Side-chain replacements in a nanobody against an Acidaminococcus DUF488 family protein

The target is a DUF488 family protein from Acidaminococcus: MEIWLRRVYDRTEKGPEERVLVDRLWPRGVKKEAIPTWAKQIAPSRELHDWYKDHDEDFQGFRERYEKELSLNPAVPPFLEFLEEALKKGPVVFLYAKKSREENNALVLRDYVLRALRKEN

The starting nanobody, numbered sequentially along its chain, is: DVQLVESGGGLVQPGGSLRLSCAASGFTISSHAMGWFRQAPGKEREFIGAIEIGEGGTWYAYSEKGRFTISRDNSKNTLYLQMNSLRPEDTAVYYCAASWFFSNRPIGYGYWGQGTLVTVSS

The predicted pose of the binder on its target:
């Protein structure tokens, strides 16, 4: 059961993975055909996105706020169901646009959903 | 409870047109991404097109663009598929589907109708 993180702008070869955009905004210059699923409803809110632009040194604060949003987000249960089905067929890739590969919303989301999926065991 | 019911299928001659309807209940169709799929005998379920949440745009499978048009009428809570210039290879069961997420993949949809049969034959 593997969920990978990939910048949407990275050059990649197509593979068997289920690719999911987890950003609130569609990435500039990317055609709609390139990404099969856009989980916009799971992304950080506009308010949190704007907050993080002004506090980009505070990733831990972003993580705490985003995890709080996820805990109250009605789109999380259907997202977990989607992930369970996709992971039976192969790896899943979360696509994101932020330049930092170590401090981004996709990383927080992956950690959050992996914890939630393990608890369902 | 969420329910999707397709109608408007039937027998049509090659070159003809049909308009399929998908009546939704249990949710407001603008609150979800809505898609049309079809499945011909012996084949996998195939994406036709989708309409985004809210006032968002439409997306069509490359091979179907230009012949098929997706629309919705929020006042009737109904999704439509207008099919023109029909060919025998369009013969299939046509499904509407709803998702929390905008997707061109069947796995991305949590709610499905029972389907309506379209037969294109002389």
């Amino acid at each position: 059961m593997e969920i990978w993180l990939r910048r949407v702008y990275d050059r990649t070869e197509k593979g068997p993975e289920e690719r999911v955009l987890v950003d609130r905004l569609w990435p500039r210059g990317v055609k709609k055909e390139a990404i099969p699923t856009w989980a916009k409803q799971i992304a950080p809110s506009r308010e949190l996105h704007d907050w993080y632009k002004d506090h980009d040194e505070d990733f831990q604060g972003f993580r705490e706020r985003y995890e709080k949003e996820l805990s109250l987000n009605p789109a999380v249960p259907p997202f977990l169901e989607f992930l369970e089905e996709a992971l039976k067929k192969g790896p899943v890739v979360f696509l994101y646009a932020k330049k930092s590969r170590e401090e981004n919303n996709a990383l927080v989301l992956r950690d959050y959903v992996l914890r939630a999926l393990r608890k369902e065991n | 409870d969420v329910q999707l019911v397709e109608s408007g299928g039937g027998l049509v001659q090659p070159g003809g047109s049909l308009r399929l309807s998908c009546a939704a209940s249990g949710f407001t169709i603008s609150s979800h991404a809505m898609g049309w799929f079809r499945q011909a005998p012996g084949k996998e379920r195939e994406f036709i097109g989708a309409i985004e949440i809210g006032e968002g745009g439409t997306w069509y499978a490359y091979s179907e663009k230009g012949r098929f048009t997706i629309s919705r009428d929020n006042s009737k809570n109904t999704l439509y598929l207008q099919m023109n210039s029909l060919r025998p290879e369009d013969t299939a069961v046509y499904y509407c589907a709803a998702s929390w997420f905008f997707s061109n993949r069947p796995i991305g949809y949590g709610y499905w109708g029972q389907g309506t049969l379209v037969t294109v034959s002389s």

All structures and binding effects described here are computed predictions, not experimental measurements.

The first variant carries F101I in the binder's CDR3 loop, and is predicted to fall far short of the starting design. Phe101 lies against the target's Ala39, Gln41, Pro78 and Phe79. Isoleucine keeps only Ala39 of these and picks up Phe82, so a short, branched side chain seems a poor substitute for the flat ring. A new salt bridge from binder Glu52 to target Lys40 does not compensate.

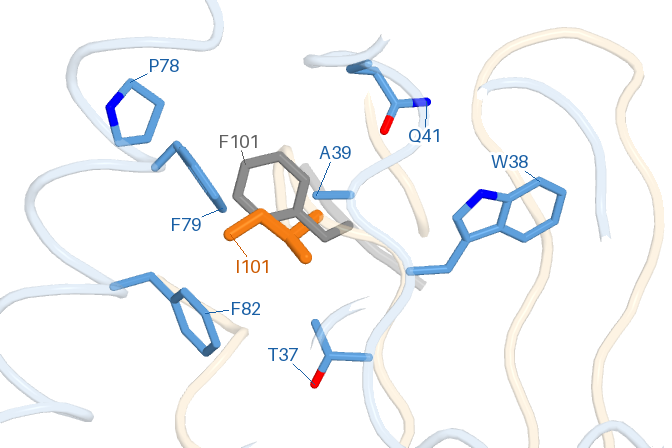
F101I, with the old side chain in gray, the new one in orange, and target residues including Ala39, Pro78 and Phe79 in blue. Only one of the repeated predictions is pictured each time, with dashes for its possible hydrogen bonds; a bond that most other predictions lack is treated as absent in the text.

With F102P, the nanobody is a far weaker predicted binder than the start, still the best design so far. Phe102 makes a main-chain hydrogen bond with the target's Trp38, whereas the proline variant cannot be placed reliably. Proline has no amide hydrogen and restricts the backbone, either of which could spoil that pairing.

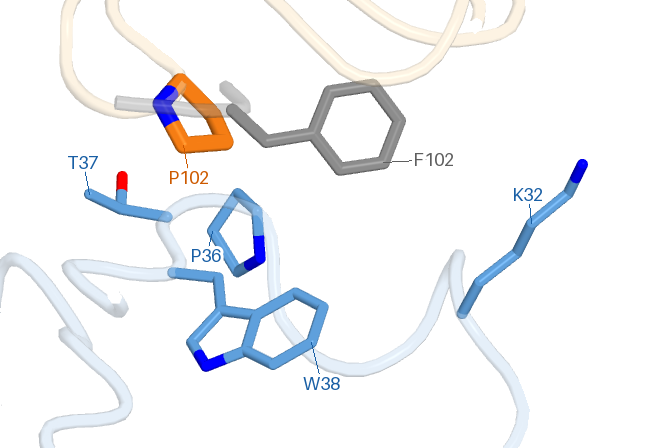
F102P beside target Lys32, Pro36, Thr37 and Trp38.

In the I107P variant, modelled binding is much weaker than in the starting design. Ile107, further along CDR3, rests on a target helix at Phe82, Glu85 and Ala86, while proline only grazes Phe82 and Lys89. The binder's Phe101 and Ser103 also shift their contacts, suggesting that proline disturbs the loop as well as removing nonpolar surface.

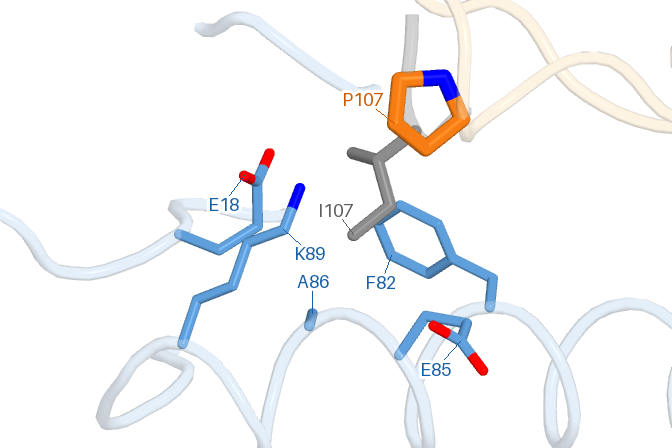
I107P near target Phe82, Glu85, Ala86 and Lys89.

Given R105S, also in CDR3, the nanobody is expected to bind less readily than the start. Arg105 forms a salt bridge with the target's strand residue Glu18 and leans on Pro36. Serine, short and uncharged, holds no lasting contact with the target, which probably explains the loss.

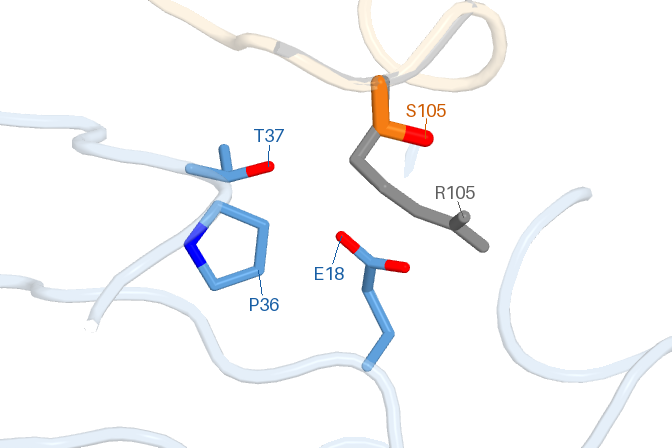
R105S with target Glu18, Pro36 and Thr37.

Next comes F102M, which is predicted to outperform the starting design. Methionine preserves the main-chain hydrogen bond to target Trp38, while binder Trp59 gains contact with target Trp26, and binder Phe101 with target Ala75. A flexible side chain may help its neighbours settle, though the contacts at 102 itself do not explain the gain. Met102 is carried forward.

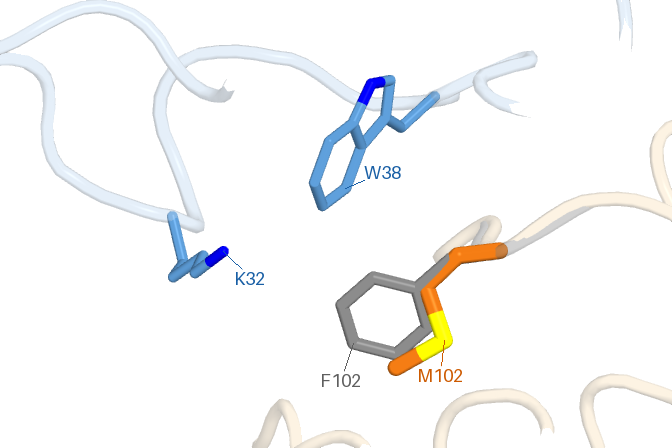
F102M beside target Lys32 and Trp38.

Adding I107A gives a weaker predicted binder than the best design so far. Here Ile107 touches the target's Glu85, Ala86 and Lys89, but alanine merely brushes Phe82, apparently too short to cover the helix. The binder's Trp100 also loses its backbone hydrogen bond to target Gln41.

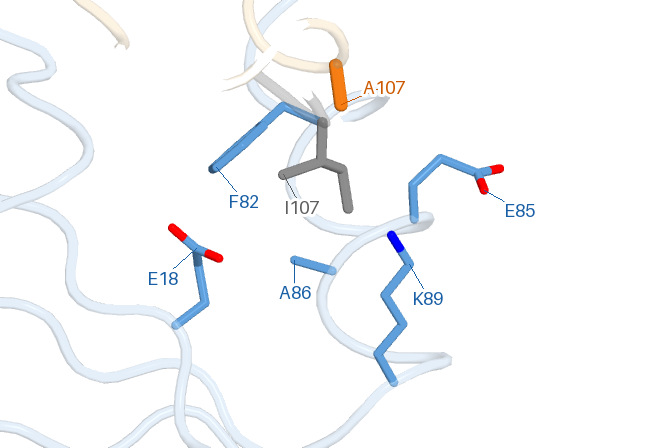
I107A facing target Phe82, Glu85, Ala86 and Lys89.

In the F101Y variant, computed binding is far weaker than in the Met102 design. Tyrosine keeps the target's Ala39 and Phe79, exchanges the packing against Gln41, Ala75 and Pro78 for Phe82, and hydrogen bonds to the backbone of Pro78 and Phe79. Those bonds may not repay the cost of stripping water from a hydroxyl in a largely nonpolar site. The bond from binder Trp100 to target Gln41 is lost too.

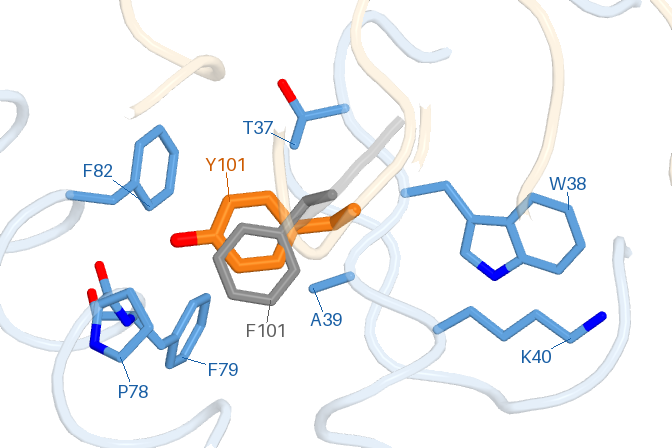
F101Y among target Ala39, Pro78, Phe79 and Phe82.

When F101I is tried again, now alongside Met102, the nanobody is expected to bind much less readily than the best design so far. Isoleucine touches the target's Thr37, Ala39 and Phe82 but gives up Gln41, Ala75, Pro78 and Phe79. Being hydrophobic is apparently not enough without the shape and reach of the ring.

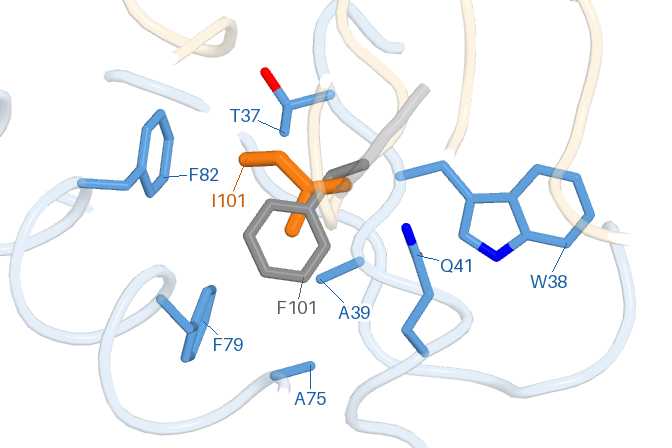
F101I among target Thr37, Ala39, Gln41, Ala75, Phe79 and Phe82.

The S103Y replacement, again in CDR3, is predicted to underperform the Met102 design by a wide margin. Ser103 tucks against the target's Thr37 and hydrogen bonds both to it and to the backbone of Pro36. The tyrosine variant has no dependable modelled position, but a likely reason is that this close fit leaves little room for a larger residue.

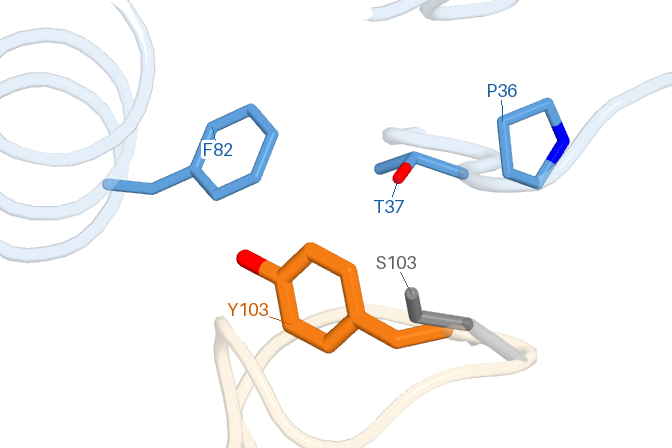
S103Y with target Pro36, Thr37 and Phe82.

With G108A, the nanobody is a stronger predicted binder than the best design so far. Gly108 in CDR3 hardly reaches the target's Phe82, whereas the alanine methyl sits against it. That extra nonpolar contact, perhaps helped by a stiffer backbone, seems to outweigh losing the hydrogen bond from binder Trp100 to target Gln41. Ala108 is kept along with Met102.

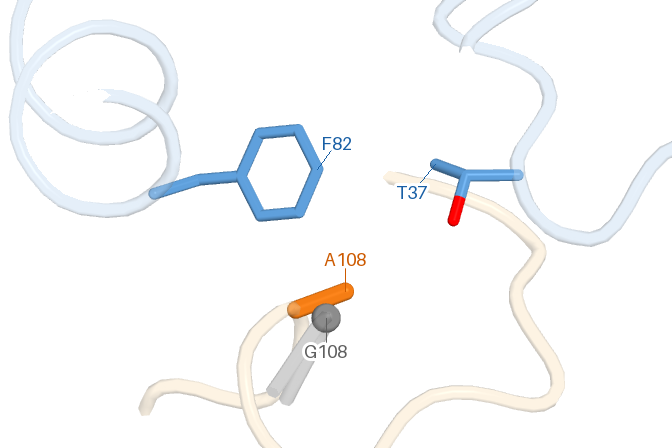
G108A beside target Thr37 and Phe82.

In the R105Y variant, the modelled hold on the target is weaker than in the design with Met102 and Ala108. Tyrosine still lies against the target's Glu18 and Pro36 and even reaches Phe82, but it offers Glu18 a hydrogen bond in place of the salt bridge. Binder Ser103 also loses its bond to the target's Pro36 backbone. Charge appears to matter more here than added surface.

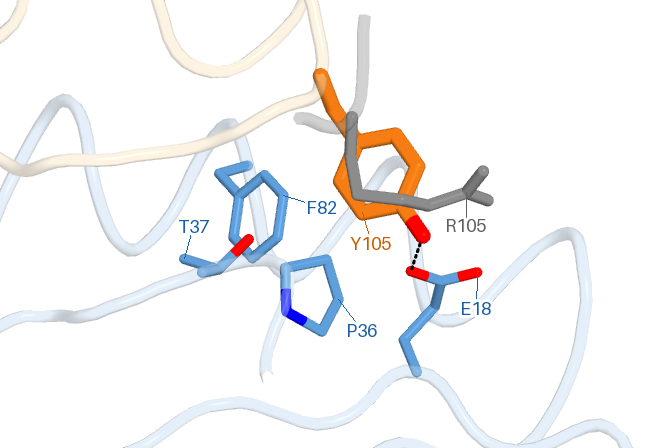
R105Y near target Glu18, Pro36 and Phe82.

Carrying F101R, the nanobody is expected to bind far less readily than the best design so far. Phe101 sits among the target's Ala39, Ala75, Pro78 and Phe79, all nonpolar. No trustworthy arrangement emerges for arginine, presumably because these surroundings offer nothing to balance its charge.

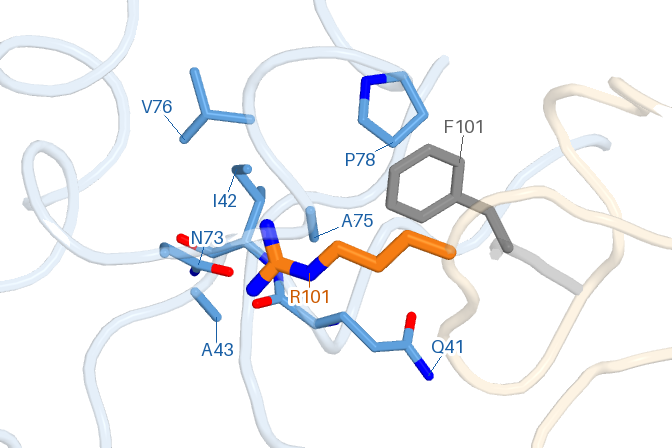
F101R laid onto the earlier design's pose, near target Gln41, Ala75, Val76 and Pro78.

The R105H variant is predicted to underperform the best design so far. Histidine stays against the target's Glu18 and Pro36, but the salt bridge again becomes a hydrogen bond. Elsewhere, binder Ser103 loses its bond to target Pro36, and binder Phe101 shifts from target Ala39 and Ala75 to Thr37 and Phe82. A shorter, mostly neutral side chain seems unable to stand in for arginine.

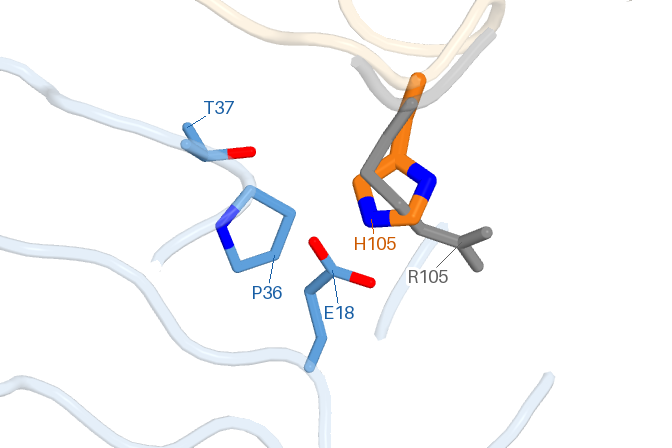
R105H with target Glu18, Pro36 and Thr37.

N104T, in CDR3, yields a stronger predicted binder than the best design so far. Asn104 rests against the target's Pro36 and pairs with it backbone to backbone. Threonine keeps the pairing and replaces the packing with a further hydrogen bond to that backbone, which plausibly anchors the loop more firmly. Binder Phe101 meanwhile leaves target Ala75 and gains Thr37 and Phe82. Thr104 is carried forward with Met102 and Ala108.

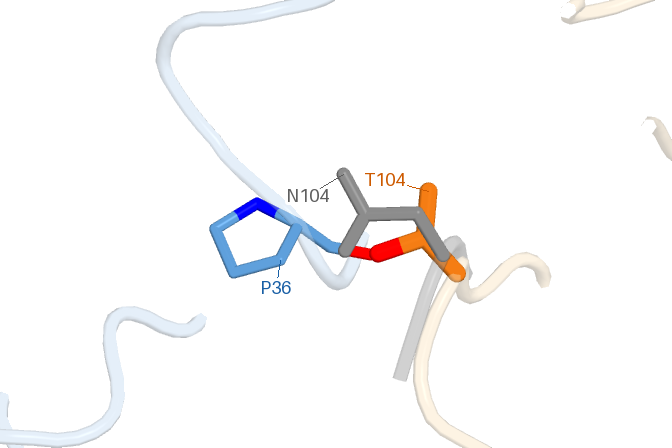
N104T beside target Pro36.

With F101Y on this new background, computed binding is weaker than in the best design so far. Both rings touch the target's Thr37, Ala39, Phe79 and Phe82, and binder Ile107 even gains target Lys89, so the contacts do not account for the drop. The cost of burying a hydroxyl remains a reasonable guess.

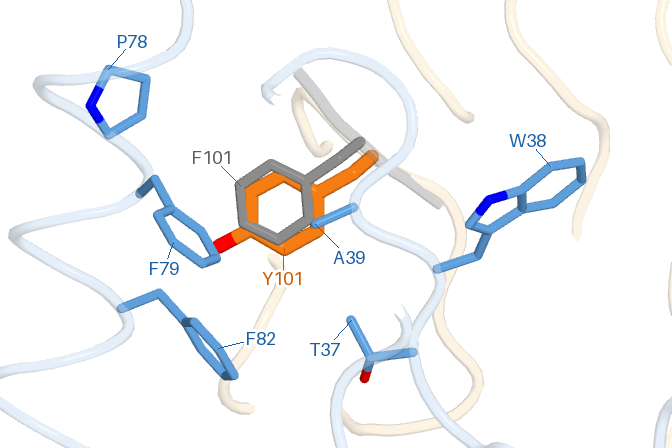
F101Y among target Thr37, Ala39, Phe79 and Phe82.

After S103N, the nanobody is expected to bind much less readily than the Thr104 design. Serine's hydrogen bonds to the target's Pro36 and Thr37 give way to a complex that cannot be modelled with confidence. Asparagine is polar too, so this result, like that for tyrosine, suggests a need for serine's small size and particular geometry.

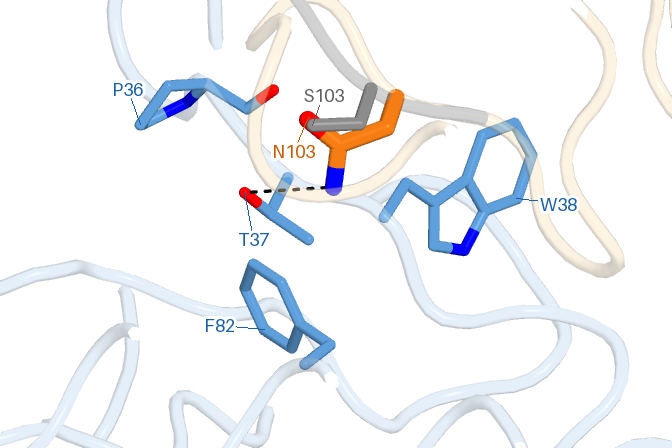
S103N near target Pro36, Thr37, Trp38 and Phe82.

Tested again with Thr104 present, R105H is predicted to trail the best design so far by a long way. Histidine hydrogen bonds to the target's Glu18 and touches Phe82, but lacks arginine's salt bridge and its contact with Pro36. Binder Ser103 loses its bond to target Pro36, and binder Ile107 slips off target Ala86. Gains elsewhere, including a salt bridge from binder Glu52 to target Lys40, apparently cannot offset this.

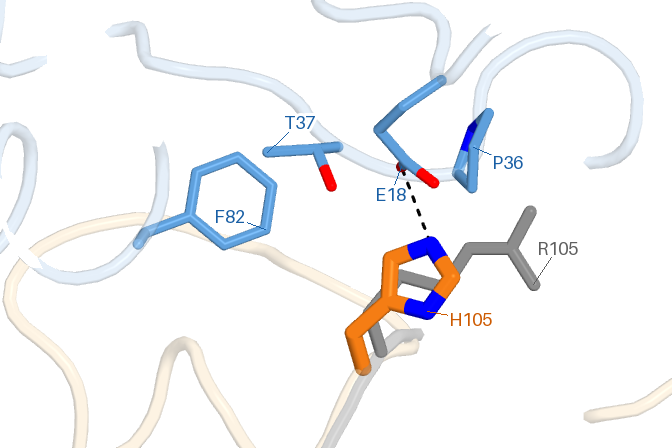
R105H with target Glu18, Pro36, Thr37 and Phe82.

The best design overall combines F102M, N104T and G108A, has a confidently modelled interface, and is predicted to bind far better than the start: DVQLVESGGGLVQPGGSLRLSCAASGFTISSHAMGWFRQAPGKEREFIGAIEIGEGGTWYAYSEKGRFTISRDNSKNTLYLQMNSLRPEDTAVYYCAASWFMSTRPIAYGYWGQGTLVTVSS

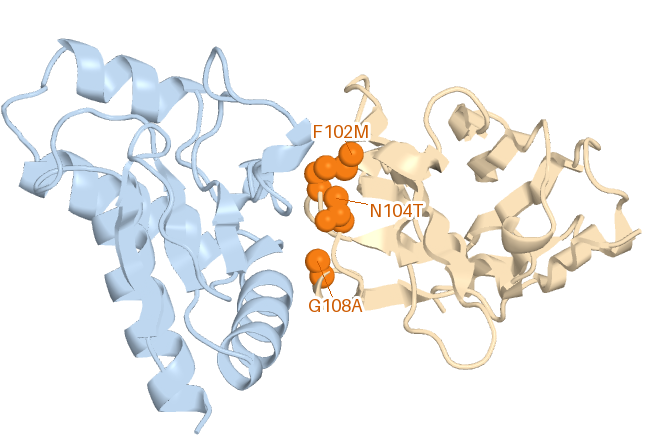
The final complex, with the target in pale blue, the binder in pale orange, and the side chains that differ from the start as orange spheres.

For this target, the predictions favor a CDR3 that pairs its backbone with the target loop from Pro36 to Trp38 and lays nonpolar side chains against the neighbouring helical surface. Along that loop, they prefer methionine to phenylalanine at binder position 102, a small serine at 103 and a hydrogen-bonding threonine at 104. Arginine at 105 supplies the reach and charge to meet target Glu18. On the nonpolar side, they favor phenylalanine at 101, isoleucine at 107 and alanine at 108, all gathered around target Phe82. The binder's Ile53, Trp59 and Trp100 also line the interface, but no variant tests them.

The predictions disfavor proline at 102 or 107, larger residues at 103, loss of the charge at 105, a trimmed side chain at 107, and a branched aliphatic, hydroxyl-bearing or charged residue at 101. Several such variants gain new contacts and still fare worse, so the modelled preference is for keeping Phe101, Ser103, Arg105 and Ile107 and making modest replacements beside them.